# Shaping a minibinder for a Desulfotruncus sigma factor

The target is an RNA polymerase sigma-70 factor of the ECF subfamily, from Desulfotruncus.

Target sequence: MPLMGKPLSQLYSPEEILDLLYNTGFRLTGSHRETTDLVLSAFDTLTGCEKIKFSTALKGLCSVYIKTAAKNLDQPLYRNNCSMGKVQEALLSLPHKERLVVVLREILGLDYDAISNMTDLEKKDVAKLLAIGRSCLVNQLLLIAEEPKRVVHSNN

Starting binder: DTERLVRRNRRRFREMQRHLLEFLLRAADEERRARGNGDDDDDDDDLFPELIKLFQEEDAAFDEWFEEHAEEIEEILDRYYRRFRRR

Predicted structure:
């Protein structure tokens, strides 16, 4: 399956890899600073290569994300800046592993085998995390959509 | 060149947002069908009106967010590209 129109095995320029990793990292963290840290760490293994296999770069990003989240078990990876929107807020409300699997599956389009390989999780665990993440995310967004519209604050 | 990189990055963000929104619309529809609302479904194979409105607001929020943070994104991308182009 193509990843946003591109295969996992394809070789990419550093520019293309940067765009994909940065955008993926931002969906995971909601923070420019945290995304920068993730991407720089993933890129440490890629210096000196003119073309990079996307699956290799993505696996590096996932590994750093999981390790970082494990060290911060008692705090969510979020930022205090302006929200990018209700959908992004909902994504950030998920626990880190469910969030990662949802992003890999639903945004990047990876199949379960690829996700298992990227995260070093068994496929049955990937399926379980995805089911939980999907359910939590959908229920949260349905509750938001059913709320009465808040009055838009107008500063005349 | 940095301006071109920022435009490409914005396009990538929007593509990812569309994938997520499309997934959520599909999943919400599946959830409604699973609840057994389906004895009269002549028009609810469509999306929830309220959910569609929320996603339209999400598109607008993305545009505002990107404009608000464009300079920061540019600085980040420029730093990375200088690091790898200088070889």
């Amino acid at each position: 399956m193509p990843l946003m129109g591109k295969p996992l095995s394809q070789l990419y320029s550093p520019e293309e890899i940067l765009d994909l990793l940065y955008n993926t990292g931002f969906r995971l963290t909601g923070s420019h600073r945290e995304t920068t840290d993730l991407v720089l760490s993933a890129f440490d293994t890629l210096t000196g290569c003119e073309k990079i296999k996307f699956s290799t770069a993505l696996k590096g990003l996932c590994s750093v994300y999981i390790k970082t989240a494990a060290k911060n078990l008692d705090q969510p990876l979020y930022r205090n800046n302006c929200s990018m929107g209700k959908v992004q807020e909902a994504l950030l409300s998920l626990p880190h592993k469910e969030r990662l699997v949802v992003v890999l599956r639903e945004i990047l389009g990876l199949d379960y085998d690829a996700i298992s390989n990227m995260t070093d999780l068994e496929k049955k665990d990937v399926a379980k995390l995805l089911a939980i993440g999907r359910s939590c995310l959908v229920n949260q967004l349905l509750l938001i959509a059913e709320e009465p519209k808040r009055v838009v604050h107008s500063n005349n | 060149d940095t301006e071109r990189l920022v435009r490409r990055n914005r396009r990538r963000f929007r593509e990812m947002q569309r994938h997520l929104l499309e997934f959520l619309l599909r999943a919400a529809d599946e959830e409604r069908r699973a609840r057994g609302n389906g004895d009269d479904d002549d028009d609810d194979d469509d999306l929830f009106p309220e959910l569609i409105k929320l996603f339209q607001e999400e598109d607008a929020a993305f545009d505002e967010w990107f404009e608000e943070h464009a300079e920061e994104i540019e600085e980040i991308l420029d730093r990375y590209y200088r690091r790898f182009r200088r070889r």

All structures here are computed, and their consequences for binding are predictions that no experiment has checked.

## Both helices, from target Ile107 to His32

What is expected from changing binder methionine 16 to isoleucine and alanine 27 to phenylalanine? Both sit in the first helix, where Met16 rests against target Asn23 and Ile107, and Ala27 grazes target Val138.

Binding is predicted to be greatly impaired, so the starting design remains the current lead. The mutant cannot be placed reliably on the target. Losing methionine's flexible reach or adding a bulky ring could each spoil the fit.

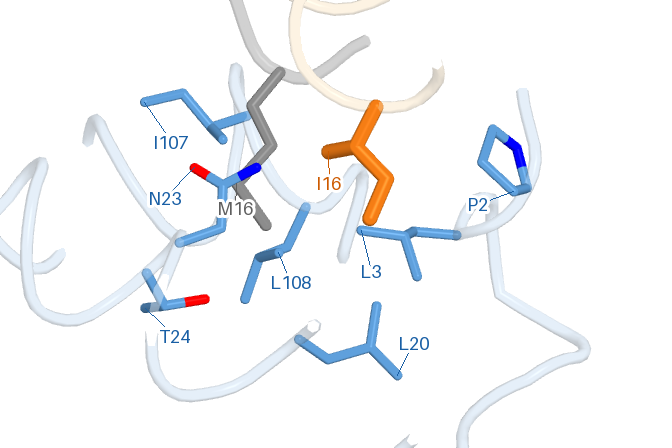
Methionine 16 to isoleucine, with the old side chain gray, the new one orange and target residues, including Asn23 and Ile107, blue. Here and below, any dashes link polar atoms that lie close in one sampled model; the text follows the consensus of the predictions, so the two can differ.

Does modeled affinity improve on changing leucine 20 to isoleucine and phenylalanine 62 to tyrosine? Leu20, in the first helix, meets target Val87 and Ile107, while Phe62, in the second, only brushes target Met84.

Yes, predicted affinity improves, and this mutant becomes the current lead. Ile20 lies against target Arg27 and Ile107, and Tyr62 against target Tyr22 and Phe26. The new aromatic packing is a plausible cause, although the two changes are not tested separately.

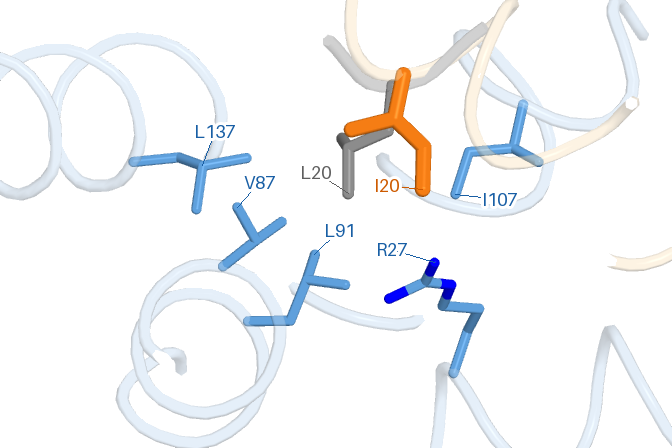
Leucine 20 to isoleucine, beside target Arg27, Val87 and Ile107.

Is predicted binding compromised by changing glutamate 22 to isoleucine and tyrosine 62 to serine? Binder Glu22 hardly reaches target Leu3, and Tyr62 leans on target Tyr22 and Phe26.

Yes, modeled binding is severely compromised, and the current lead stays. No dependable bound arrangement emerges. Serine is probably too small to replace a ring against this aromatic patch, though Ile22 may share the blame.

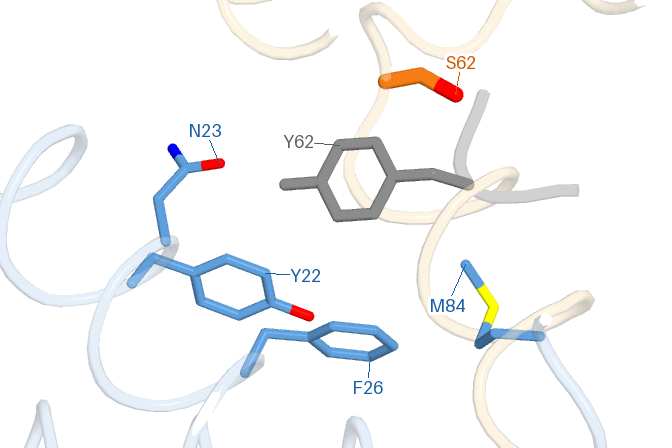
Tyrosine 62 to serine, laid onto the earlier design's pose, near target Tyr22 and Phe26.

Is changing leucine 5 to phenylalanine and tryptophan 65 to histidine expected to strengthen binding? Leu5, early in the first helix, skims target Leu18 and Asp19. Trp65, in the second, contacts target His32 and Cys82.

Yes, binding is predicted to strengthen, and both changes enter the current lead. Phe5 settles on target Leu18, while His65 hydrogen-bonds to target Tyr22 and touches Phe26 and His32. A smaller, polar ring may suit this partly polar site, and phenylalanine may cover the target leucine better.

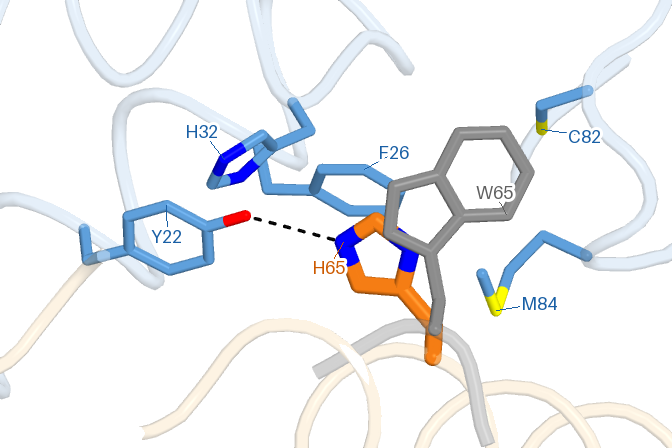
Tryptophan 65 to histidine, among target Tyr22, Phe26 and His32.

## Along the second helix

Is computed binding increased, decreased or unchanged by taking isoleucine 76 to methionine and tyrosine 81 to tryptophan? Ile76 covers target Leu18, Val39, Leu40 and Phe43, and Tyr81 sits on target Pro14.

It is predicted to be essentially unchanged, and neither change is kept. Met76 trades target Phe43 for Tyr22 and Thr36, while Trp81 retains target Pro14 and adds Glu50. Both replacements seem to preserve the nonpolar cover already there.

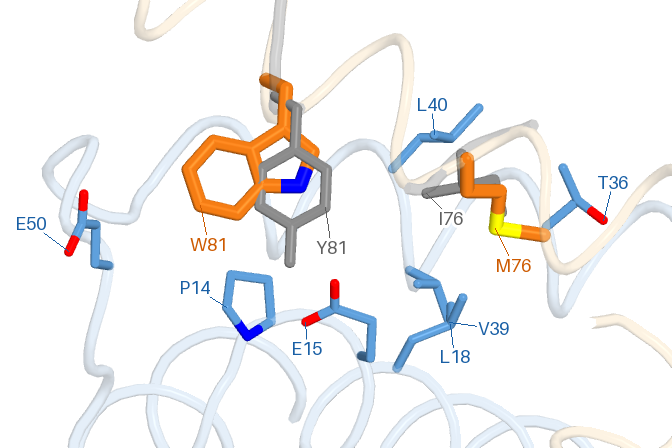
Isoleucine 76 to methionine and tyrosine 81 to tryptophan, with target Pro14, Leu18 and Leu40.

What follows from changing phenylalanine 55 to tyrosine and tyrosine 80 to asparagine? Phe55 contacts target Val87. Tyr80 nestles among target Pro14, Phe43, Leu46 and Ile52 and hydrogen-bonds to the backbone of target Gly48.

Sharply reduced binding is predicted, and the mutant is dropped. Its position on the target is too uncertain to describe. Small, polar asparagine probably cannot fill the tyrosine's hydrophobic pocket, and a hydroxyl near target Val87 may add to the cost.

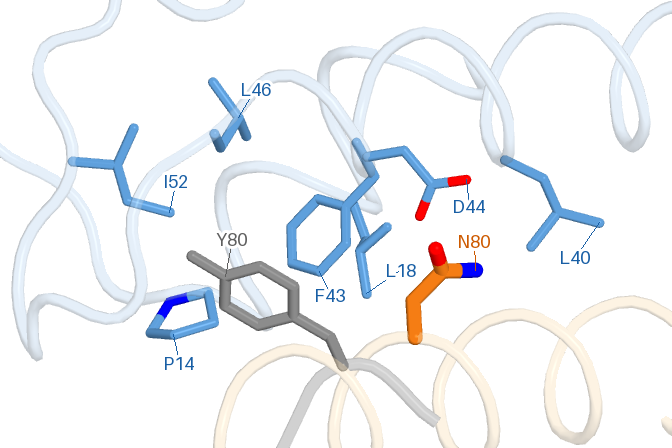
Tyrosine 80 to asparagine, amid target Pro14, Phe43, Leu46 and Ile52.

How should changing leucine 51 to arginine and glutamate 58 to tyrosine compare with the current lead? Leu51 touches target Ala145. Glu58 forms a salt bridge with target Arg27, contacts Val87 and Gln88, and hydrogen-bonds to the latter's backbone.

Binding is expected to be impaired, so the current lead stands. Arg51 makes only glancing contact. Tyr58 meets target Met84, Val87 and Gln88 and hydrogen-bonds to Gln88, but the salt bridge is gone. Losing that charge pair, the leucine's packing, or both may explain the decline.

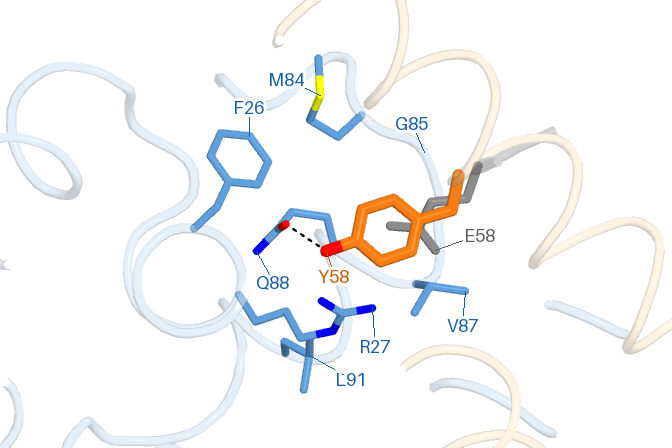
Glutamate 58 to tyrosine, near target Arg27, Met84, Val87 and Gln88.

Would computed affinity improve on changing histidine 69 to asparagine, arginine 79 to tryptophan and tyrosine 80 to isoleucine? His69 touches target His32, Arg79 touches target Leu40, and Tyr80 occupies the pocket by target Phe43.

No, predicted affinity drops, and all three are discarded. Asn69 keeps its partner, and Trp79 adds target Phe43. Ile80 contacts target Pro14, Leu18 and Phe43 but loses Leu46, Ile52 and the backbone hydrogen bond, suggesting that hydrophobicity alone may not replace tyrosine's length and hydroxyl.

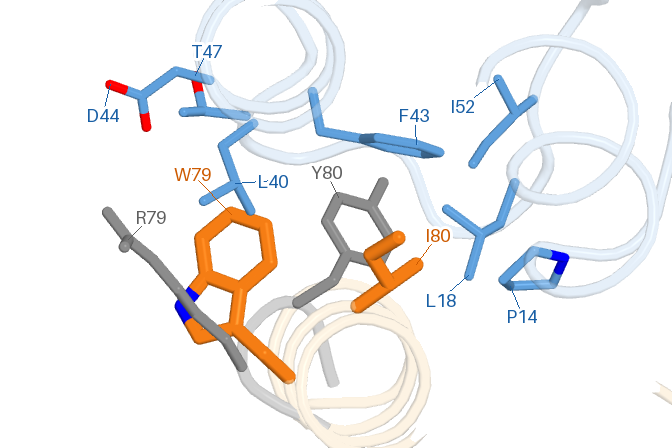
Tyrosine 80 to isoleucine and arginine 79 to tryptophan, with target Pro14, Leu40 and Phe43.

## Around target Val87

Does changing histidine 19 to asparagine, isoleucine 20 to phenylalanine and glutamate 50 to aspartate compromise predicted binding? His19 touches target Met1 and Met4 and hydrogen-bonds to the target's Ile107 backbone. Ile20 meets target Val87 and Ile107, and binder Glu50 meets target Ala145.

It doesn't; modeled binding strengthens, making this the current lead. Asn19 preserves the backbone bond, Asp50 has no lasting contact, and Phe20 extends to target Leu91 and Leu137. Fuller occupation of this hydrophobic hollow is the likeliest reason, though the ring's contribution is not isolated.

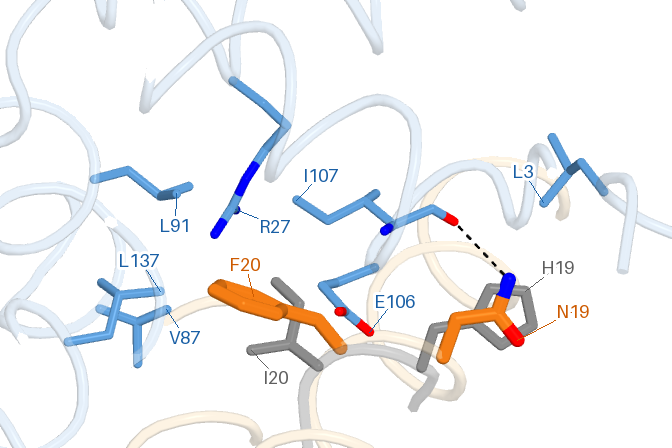
Isoleucine 20 to phenylalanine and histidine 19 to asparagine, by target Val87, Leu91, Ile107 and Leu137.

Is binding expected to strengthen on changing arginine 10 to lysine and glutamate 58 to aspartate? Arg10 has no regular target partner, while Glu58 engages target Arg27, Met84, Val87 and the Gln88 backbone.

No, the predicted effect is neutral, and the current lead is retained. Lys10 stays unengaged. Asp58 loses target Met84 but holds the salt bridge and backbone bond, so charge may matter more here than length.

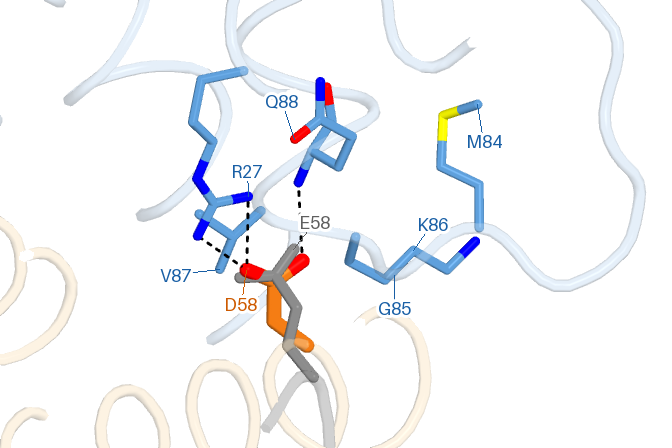
Glutamate 58 to aspartate, beside target Arg27, Val87 and Gln88.

## The flanks of the interface

Does predicted binding increase, decrease or hold on changing glutamate 72 to arginine and isoleucine 76 to leucine? In the second helix, Glu72 hydrogen-bonds to target His32, and Ile76 covers target Leu18, Val39 and Leu40.

Computed binding decreases, and the mutant is set aside. Arg72 leaves target His32 for Thr36 and a salt bridge with Asp37, while Leu76 exchanges target Leu18 for Phe43. The new charge pair may not repay the lost hydrogen bonds, which include those of distant binder Asn9 and Asn19.

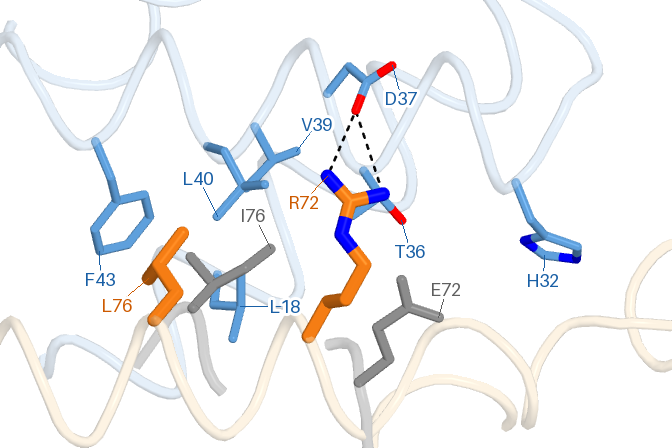
Isoleucine 76 to leucine and glutamate 72 to arginine, near target His32, Asp37 and Leu40.

What is the consequence of changing glutamate 30 to aspartate and phenylalanine 84 to tyrosine? Glu30, late in the first helix, forms a salt bridge with target Arg134. Phe84, late in the second, touches target Thr47 and Cys49.

Predicted binding is about unaltered, and neither change is adopted. Asp30 loses the bridge, and Tyr84 keeps only target Cys49. These outlying contacts may matter little, or a new bridge from binder Arg79 to target Asp44 may compensate.

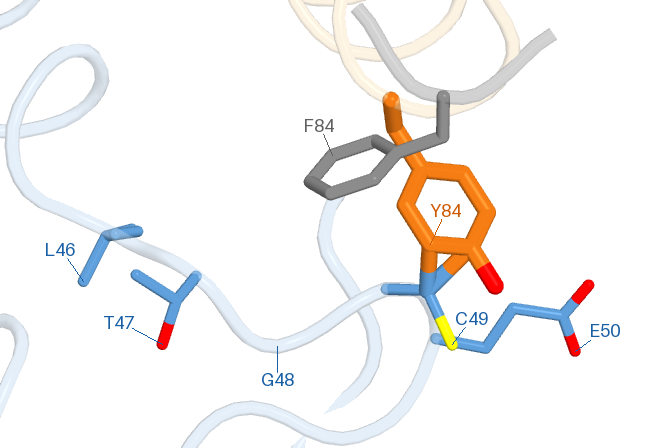
Phenylalanine 84 to tyrosine, alongside target Thr47 and Cys49.

What outcome is expected from changing leucine 51 to isoleucine and histidine 69 to serine? In the current lead, these second-helix residues rest on target Leu142 and His32, respectively.

Binding is predicted to be impaired, so both original residues stay. Each replacement only grazes its partner. Serine's shortness and isoleucine's different branching could both loosen the packing.

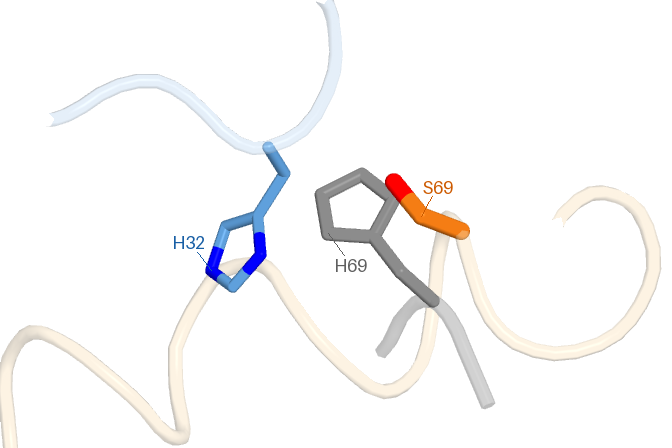
Histidine 69 to serine, opposite target His32.

Does predicted affinity rise on changing glutamate 31 to tyrosine and tyrosine 81 to histidine? Glu31 lies against target Val138, and Tyr81 against target Pro14.

No, modeled affinity is steady, and the current lead remains. Tyr31 adds target Leu142, whereas His81 scarcely reaches target Pro14 and Glu15. A gain on one helix may offset a loss on the other.

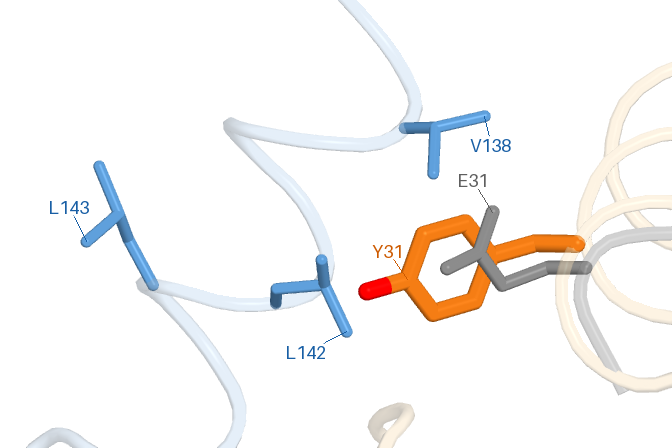
Glutamate 31 to tyrosine, near target Val138 and Leu142.

Does modeled binding suffer on changing phenylalanine 55 to tyrosine and arginine 79 to glutamate? Phe55 presses on target Val87, and Arg79 on target Leu40.

Yes, predicted binding is compromised, and neither change is carried forward. Glu79 still touches target Leu40, but Tyr55 has no stable contact. Its hydroxyl may be unwelcome beside valine, which would fit the earlier Tyr55 mutant, although the charge reversal at binder position 79 could also hurt.

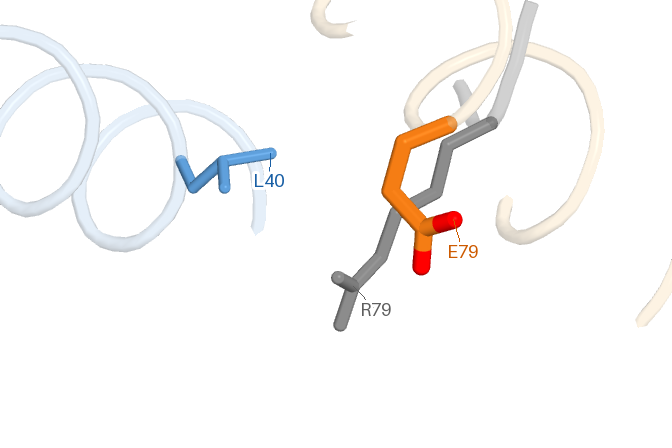
Arginine 79 to glutamate, beside target Leu40.

Is changing arginine 11 to alanine and arginine 12 to phenylalanine predicted to strengthen binding? In the first helix, Arg11 has no consistent target partner, while Arg12 contacts target Met4, Asp19 and Leu20 and forms a salt bridge with target Glu16.

No, the expected effect is roughly neutral, and the arginines stay. Ala11 remains free, and Phe12 meets target Leu3, Asp19, Leu20 and Asn23. Ring packing may make up for the missing salt bridge.

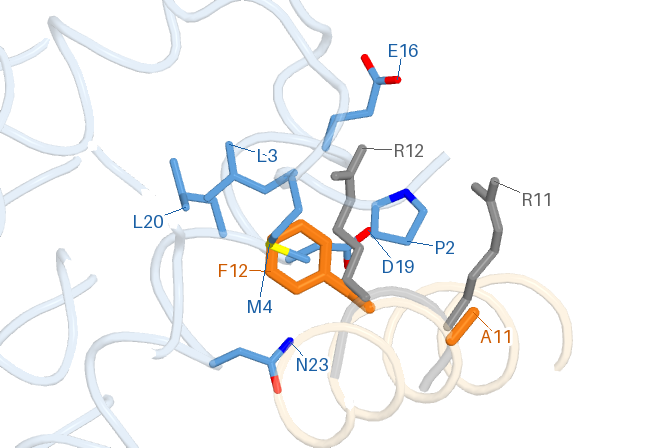
Arginine 12 to phenylalanine and arginine 11 to alanine, with target Glu16, Asp19 and Leu20.

Is predicted binding raised, lowered or unchanged by taking proline 49 to alanine, glutamate 58 to aspartate and isoleucine 76 to leucine? Pro49 makes no persistent contact, Glu58 pairs with target Arg27, and Ile76 covers target Leu18, Val39 and Leu40.

Computed binding is about unchanged, leaving the current lead in place. Ala49 is unengaged, Asp58 retains the salt bridge, and Leu76 keeps the same partners while adding target Thr36. Leucine thus appears tolerated, which points toward Arg72 as the trouble in their earlier pairing.

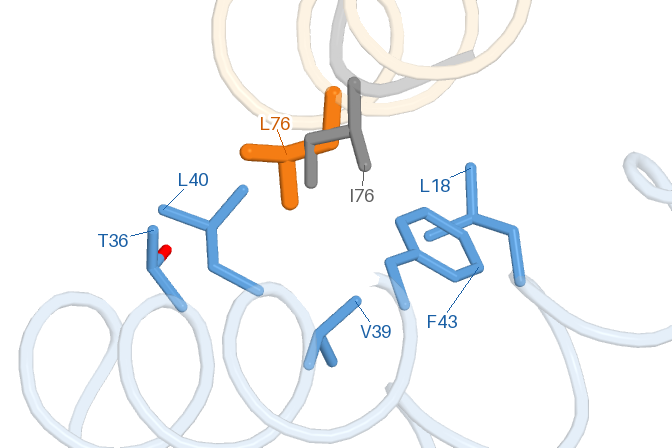
Isoleucine 76 to leucine, among target Leu18, Thr36, Val39 and Leu40.

## The whole interface

The best design, predicted to bind far better than the start, carries the new residues Phe5, Asn19, Phe20, Asp50, Tyr62 and His65.

Its sequence: DTERFVRRNRRRFREMQRNFLEFLLRAADEERRARGNGDDDDDDDDLFPDLIKLFQEEDAAYDEHFEEHAEEIEEILDRYYRRFRRR

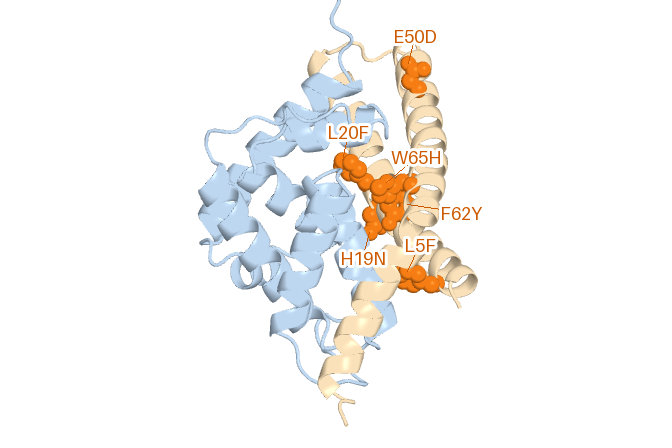
The final complex, with the target pale blue, the binder pale orange and side chains that differ from the start as orange spheres.

Because the changes come in groups, preferences at single positions are inferences. On the binder's first helix, the predictions favor phenylalanine at 20 for the hollow around target Val87 and Ile107, flexible methionine at 16, a backbone hydrogen-bond partner at 19, and a ring at 5 over target Leu18.

On the second helix, they favor an acid at 58 facing target Arg27, and polar rings at 62 and 65 beside target Tyr22 and Phe26. Binder His69 and Glu72 suit target His32, position 76 accepts several medium-sized hydrophobic side chains, and Tyr80 supplies both bulk and backbone hydrogen bonding.

The predictions argue against shrinking binder positions 62, 69 or 80, removing the acids at 58 or 72, replacing Leu51, adding a hydroxyl to Phe55, or combining isoleucine at 16 with phenylalanine at 27.